The target is V-type ATP synthase subunit H from an unclassified Candidatus Bathyarchaeota archaeon.

Target sequence: MSKEIEELMKIVEQEKVAETTIEQARRNAEETIKTAKEKANKTIMEAKSVDSKKSQHEINKESEEKKRRLQEEHKRKLDSLNKCVETNLEQAVKKIIENVMKVTI

Starting minibinder: SKEIIKLKIQIKQLQKAIDFSEDKLDEKQEAYDDVEEMLEDDPDSEELKLMVELNKIIMKNLKKAIKKFKKLKKKIKKELKKAIKKESS

Predicted starting complex, target first:
């Protein structure tokens, strides 16, 4: 009947919105992870090109300082990514709940 | 009854949101497990440590979303039971 068809179309549309919203949040998180991985690999490759004429003590000291800076940078990025993921997922959940509560017959 | 039909639709929509979110959580759990295995082979890798933490963040937020959907579904199921009893009385 026409009313049952309208209910089915609402369900399909609400499911599509929910799937798109969650998929967008997941895709954003995956892109962030990919970018972090690419940057970390680049940093590792740059560290391997250290001038061999430096003394072993200076090389060890520079390596530890660079590792410390990388760890601090990774921590700052992790904190930023955590906020972004939390915000995007909270908004997606809120939108899905709002759409569920708007159901009319 | 229109109220009963509305409540059933809401429960079905929440269940589909739960199922979708649980599927994504399973995908991320598998990715997390894979990175953990790589980290066992290379425990000093800062890249792998970062990937573990990022996967944990996503999994934590998916679990929160699933919990919120399940809590709302449980509330609406109670309303559905009340509406059914009211009509049978």
């Amino acid at each position: 009947m026409s009313k049952e068809i309208e209910e089915l179309m609402k369900i399909v549309e609400q499911e599509k919105v929910a799937e798109t919203t969650i998929e967008q949040a997941r895709r954003n998180a995956e892109e962030t992870i990919k970018t972090a991985k690419e940057k970390a690999n680049k940093t590792i490759m740059e560290a391997k090109s250290v001038d061999s004429k430096k003394s072993q003590h200076e090389i060890n000291k520079e390596s530890e300082e660079k590792k410390r800076r990388l760890q601090e940078e990774h921590k700052r990025k992790l904190d930023s990514l955590n906020k972004c993921v939390e915000t995007n997922l909270e908004q997606a959940v809120k939108k899905i709940i709002e759409n569920v509560m708007k159901v009319t017959i | 009854s229109k109220e009963i039909i509305k409540l059933k639709i809401q429960i079905k929509q929440l269940q589909k949101a739960i199922d979708f979110s649980e599927d994504k959580l399973d995908e991320k759990q598998e990715a997390y497990d894979d990175v953990e295995e790589m980290l066992e082979d290379d425990p000093d890798s800062e890249e792998l440590k970062l990937m573990v933490e990022l996967n944990k963040i996503i999994m934590k937020n998916l679990k929160k979303a699933i919990k919120k959907f399940k809590k709302l579904k449980k509330k609406i199921k109670k309303e559905l039971k009340k509406a059914i009893k009211k009509e049978s009385s």

Every structure and binding outcome here is predicted by computation; none has been measured.

## Mutant 1

We begin with Q10V/F20H/K28R/N55H. The binder's Gln10 hydrogen-bonds to the backbone of target Val100 and lies against Val100 and Val103. Its Phe20 rests on target Ile22, while Lys28 and Asn55 have no steady partner.

The predicted effect is strongly negative, with no reliable placement of the binder. Valine cannot make the glutamine's side-chain hydrogen bond, and histidine is more polar than phenylalanine, but either loss is only a suspect. We keep the starting design.

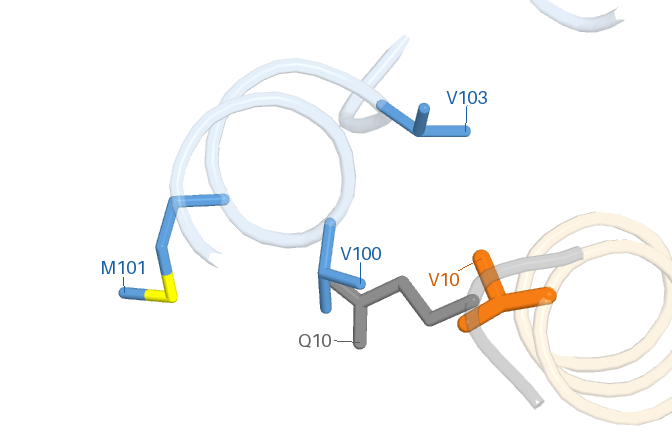
Q10V near target Val100, Met101 and Val103, with the old side chain gray, the new one orange and target residues blue. Throughout, dashed lines are the polar contacts of just the one model drawn; a bond that most other predictions lack is treated as absent in the text.

## Mutant 2

In I5F/E46D/M51L/F69D, binder Ile5 starts against target Ile105, and binder Phe69 against Val93, Ile96 and Ile97. Glu46 only grazes target Gln71 and His74, as Met51 does target Lys37.

This set has a large negative predicted effect and is dropped. No trustworthy complex emerges. Burying aspartate's charge in a hydrophobic patch would be costly, though the other substitutions may contribute.

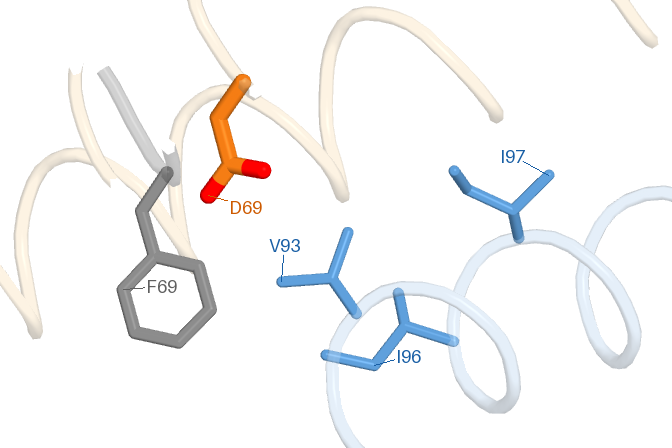
F69D beside target Val93, Ile96 and Ile97.

## Mutant 3

Next comes Q13M/L54A. Binder Gln13 skims target Gln14, Asn99, Val100 and Val103, while binder Leu54 sits against target Ile33, Leu78 and Leu81.

The predicted effect is positive, making this the best design so far. The pose shifts: Met13 settles onto target Asn99, Val100 and Val103, Ala54 just reaches Leu78 and Leu81, and binder Asn61 leaves target Leu89. Flexible, nonpolar methionine plausibly suits the valines, and alanine may let the helices reseat, but their contributions cannot be separated.

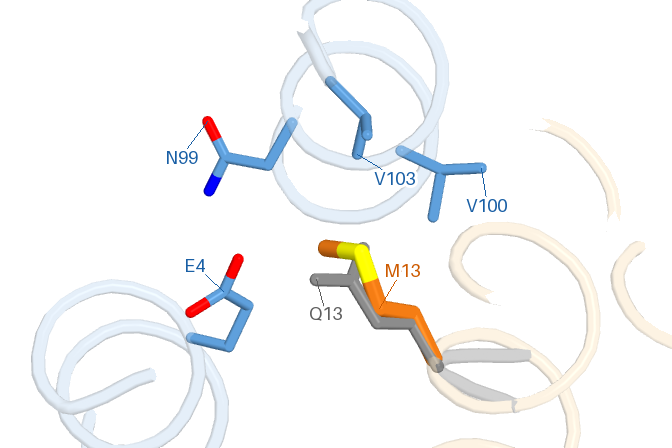
Q13M with target Glu4, Asn99, Val100 and Val103, the old binder laid onto the new pose.

## Mutant 4

N61H changes a binder asparagine on the second helix that lies against target Val85 and Glu86.

Here the prediction is positive, and His61 joins the best design so far. It keeps those neighbors and adds a hydrogen bond to target Asn82. The ring probably suits this mixed surface by covering the valine while offering a nitrogen to the amide.

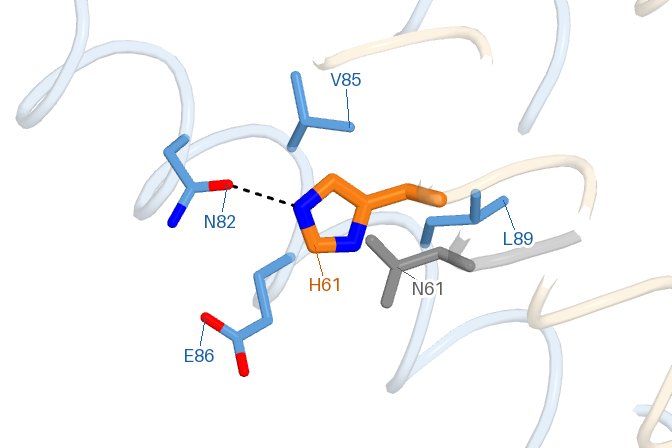
N61H among target Asn82, Val85, Glu86 and Leu89.

## Mutant 5

K28M/A54Q replaces binder Lys28, now salt-bridged to target Glu23 but close to the like charge of Arg26, and binder Ala54, in light contact with target Leu78 and Leu81.

The pair has a negative predicted effect and is set aside. The pose moves, with Met28 against target Arg26 and Gln54 against Leu81. The lost salt bridge could matter, as could a larger, polar side chain among the leucines.

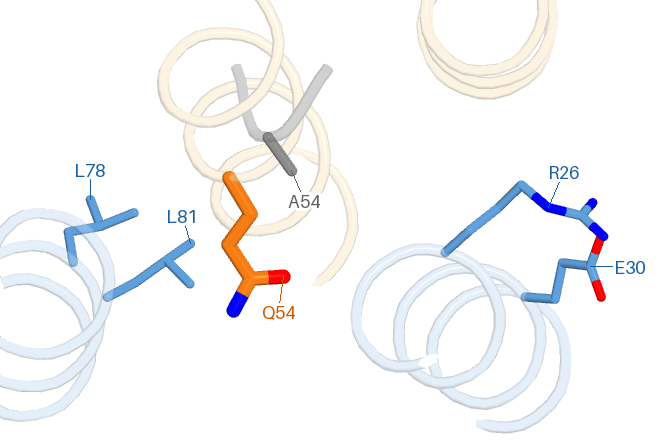
A54Q with target Arg26, Glu30, Leu78 and Leu81.

## Mutant 6

L14K alters a binder leucine that rests on target Val100.

On its own, it has a strongly negative predicted effect, so leucine stays. The binder no longer docks in any dependable way. Most likely this hydrophobic stretch of the target needs a nonpolar partner and cannot accommodate lysine's charge.

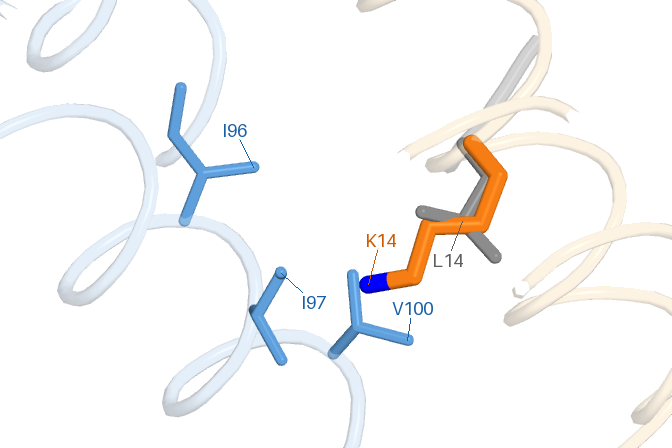
L14K near target Ile96, Ile97 and Val100, the mutant laid onto the earlier design's pose.

## Mutant 7

I58V trims a binder isoleucine that only brushes target Val85.

The predicted effect is neutral, and the substitution is not adopted here. Val58 makes the same glancing contact, so the missing methyl group apparently did little. Elsewhere, binder Met13 picks up target Asn99.

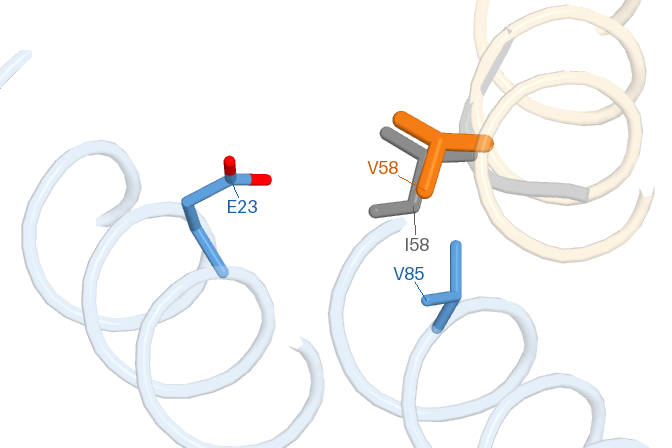
I58V with target Glu23 and Val85.

## Mutant 8

Now take D26N/K28H/L50F/I58V. Binder Asp26 has no steady partner, Lys28 pairs with target Glu23 near Arg26, Leu50 contacts target His74 and Leu78, and Ile58 grazes target Val85.

Together they give a positive predicted effect, and all are carried into the best design so far. Phe50 spans target Thr32, Ala36, His74, Lys77 and Leu78, bridging two helical segments. His28 lies against target Arg26, which gains a salt bridge from binder Glu27; binder Lys16 also reaches target Ile11. Asn26 stays free and Val58 peripheral.

The broad aromatic contact is an attractive explanation, as is relief of repulsion near target Arg26, but neither is isolated. Evidently the Lys28 salt bridge is dispensable in this combination.

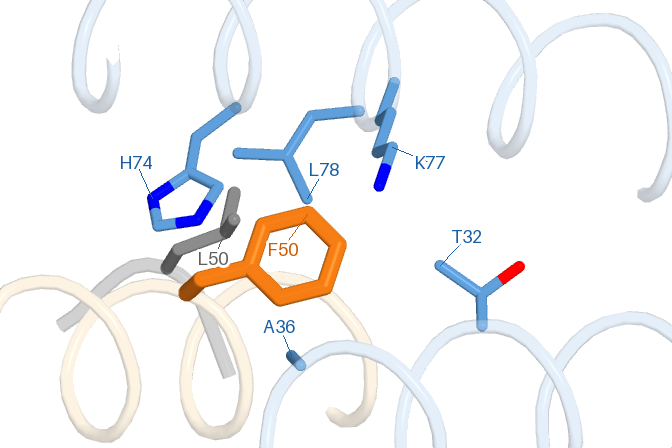
L50F among target Thr32, Ala36, His74, Lys77 and Leu78, the old binder laid onto the new pose.

## Mutant 9

S21F/M38K changes binder Ser21, at the fringe of target Ile22, and binder Met38, which has no lasting target contact.

The prediction is essentially unchanged, and neither is kept. Phe21 reaches target Leu89 and Ile96, while Lys38 remains unengaged. Losses elsewhere may cancel the gain, including the hydrogen bond from binder Lys60 to target Asn82.

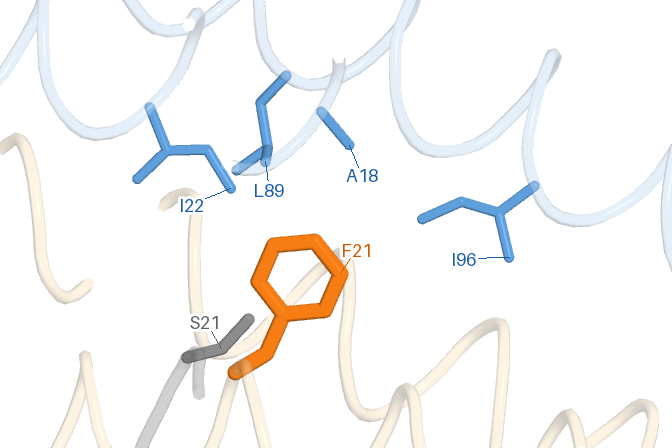
S21F with target Ala18, Ile22, Leu89 and Ile96.

## Mutant 10

In I9F/K12H/E47M/F69L, binder Ile9 starts against target Glu7, Ile11 and Val103, and Lys12 skims Ile11. Binder Glu47 contacts target Ala36 and Ala40, and Phe69 covers Val93 and Ile96.

A neutral predicted effect leaves the best design so far in place. Phe9 meets target Leu8, Ile11 and Ile105, His12 grazes Glu15, Met47 lies on Lys37 and Ala40, and Leu69 retains Ile96. The binder's Glu27 loses its salt bridge. This looks like an exchange of comparable contacts.

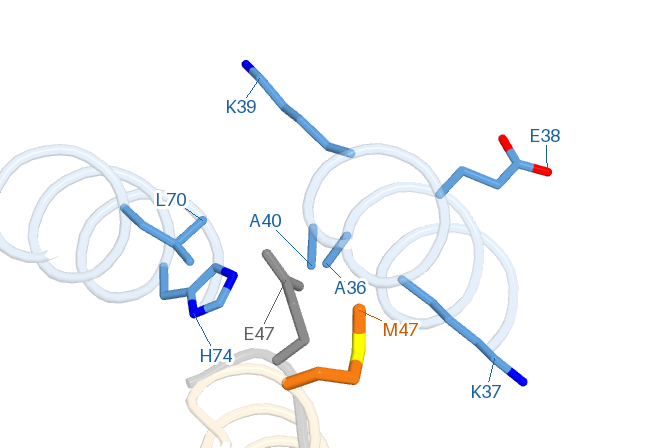
E47M near target Ala36, Lys37, Ala40, Leu70 and His74.

## Mutant 11

F50L/A54L/N55H/H61S works along the binder's second helix. Phe50 fills the target site between Ala36 and Leu78, Ala54 now contacts target Ile33, Asn55 brushes that same residue, and His61 hydrogen-bonds to target Asn82.

The predicted effect is sharply negative, and the mutant is discarded. Leu50 retains only target Leu78, Leu54 meets Leu78 and Leu81, His55 has no steady partner, and Ser61 touches Leu89 without the Asn82 bond. Contacts from the binder's first helix are lost too. Undoing several earlier changes together probably unseats the interface, though no single one can be blamed.

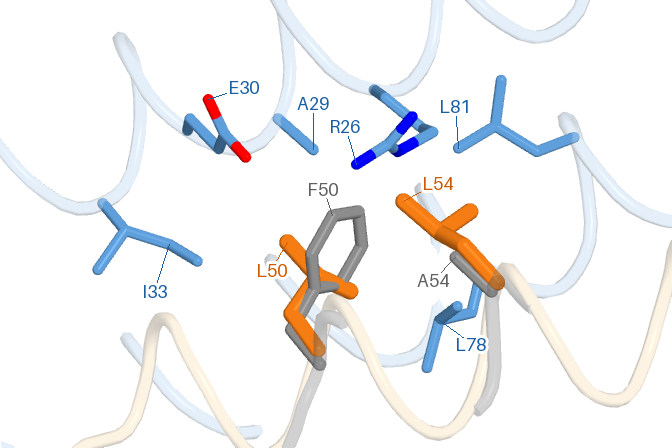
F50L and A54L with target Ala29, Ile33, Leu78 and Leu81, the old binder laid onto the new pose.

## Mutant 12

S21F now appears alone, replacing the binder serine beside target Ile22.

Its predicted effect is neutral, so serine remains. The ring again reaches target Leu89 and Ile96, and binder Lys60 again loses its bond to target Asn82. That trade seems to belong to the phenylalanine itself, and may explain why extra hydrophobic contact brings no gain.

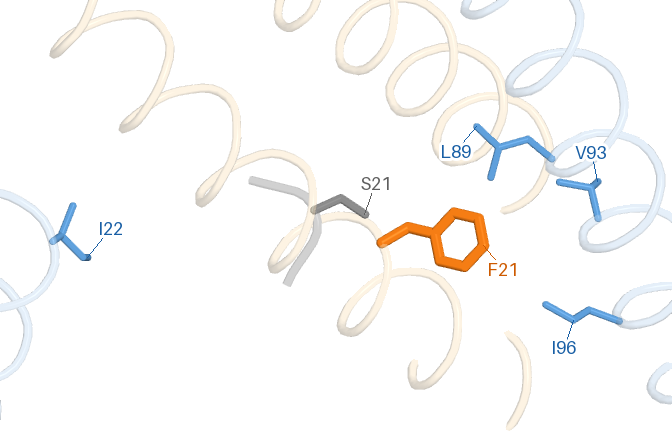
S21F near target Ile22, Leu89, Val93 and Ile96.

## Mutant 13

Q10V/M13L/L14F/L62R involves binder Gln10, Met13 and Leu14, all gathered around target Val100, with Met13 also reaching Ile11, Gln14, Asn99 and Val103. Binder Leu62 rests on target Leu89.

The result is a large negative predicted effect, and nothing is retained. No convincing binding arrangement is found. The first helix's substitutions are all nonpolar, so shape or the lost backbone hydrogen bond may matter there; a charged arginine facing target Leu89 could also be responsible.

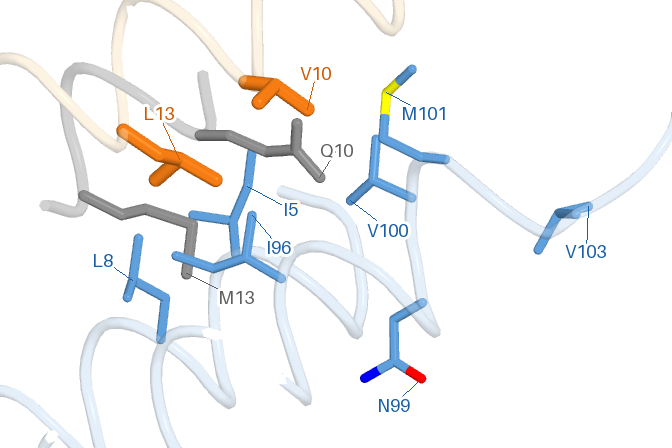
M13L and Q10V near target Ile96, Asn99, Val100, Met101 and Val103.

## Mutant 14

S21F/I76Y enlarges binder Ser21 and Ile76, which only just reach target Ile22 and Val100, respectively.

The prediction hardly moves, and we keep the existing residues. Phe21 contacts target Ile22, Leu89 and Ile96, and Tyr76 lies on Val100. Binder Glu46 gains a salt bridge to target Lys67, but Glu27 loses its own, and Phe50 and Met51 slip from target Thr32 and Ile33. Gains and losses appear to balance.

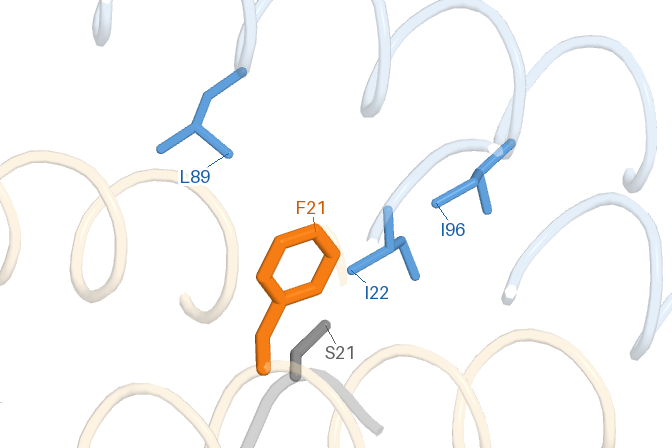
S21F beside target Ile22, Leu89 and Ile96.

## Mutant 15

F69L/I76Y changes the binder ring covering target Val93 and Ile96, along with the isoleucine skimming target Val100.

Neutral is the predicted effect, and the pair is not taken forward. Leu69 makes lighter contact with the same residues, while Tyr76 leans on Val100. The tyrosine might compensate, but leucine was also tolerated in mutant 10, suggesting that position 69 needs hydrophobicity more than a ring.

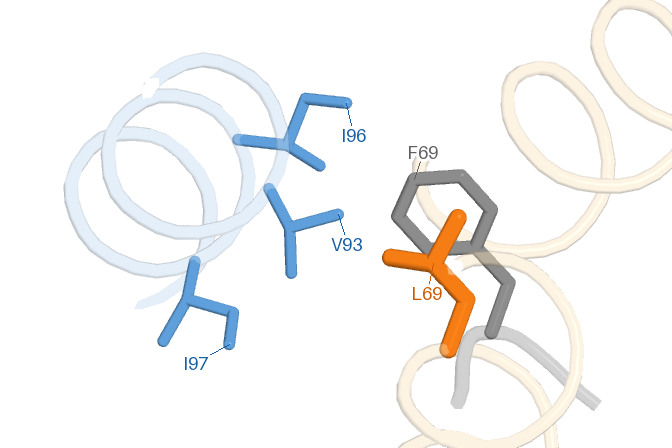
F69L with target Val93, Ile96 and Ile97.

## Mutant 16

L62I swaps the binder leucine against target Leu89 for its isomer.

There is no appreciable predicted effect, and leucine stays. Ile62 touches Leu89 more lightly, so a snug fit here seems unnecessary.

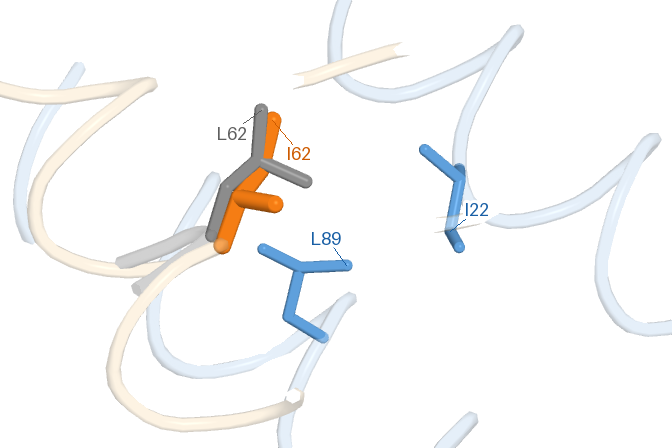
L62I with target Ile22 and Leu89.

## The final design

Mutant 8 is the best overall, carrying Q13M/D26N/K28H/L50F/L54A/I58V/N61H. Its modelled interface is confident, and its predicted binding is far better than the starting design's.

Final sequence: SKEIIKLKIQIKMLQKAIDFSEDKLNEHQEAYDDVEEMLEDDPDSEELKFMVEANKIVMKHLKKAIKKFKKLKKKIKKELKKAIKKESS

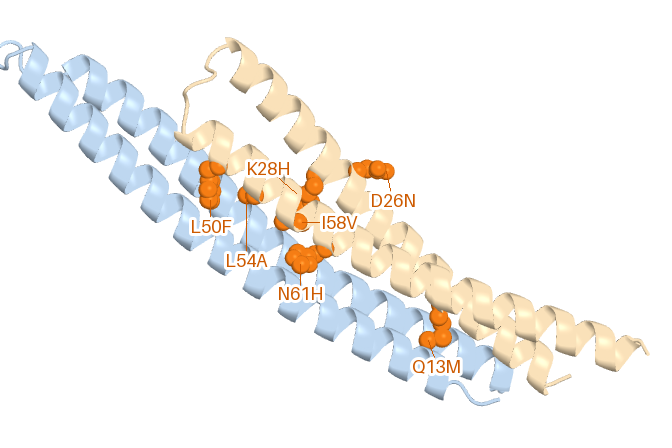
The whole final complex, with the target pale blue, the binder pale orange and side chains that differ from the start as orange spheres.

## What this target wants

The predictions favor close, largely nonpolar cover around target Val100 and Val103, supplied by binder Ile9, Met13 and Leu14, with Gln10 hydrogen-bonding to the backbone. On the binder's second helix, they favor an aromatic ring at 50 between target Ala36 and Leu78, a small residue at 54, histidine at 61 to reach target Asn82, and a hydrophobic residue at 69 facing Val93 and Ile96. Near target Arg26, the favored design has histidine at 28 and an acidic partner at 27. Only His61 and Leu14 have their advantage shown by single substitutions; the other preferences are inferred from combinations.

The predictions argue against charge facing the hydrophobic patches, clearly for lysine at binder position 14 and more tentatively at 62 and 69. Valine at 10 and larger residues at 54 are also suspect. Added bulk at 21 or 76 creates contacts without improving predicted binding.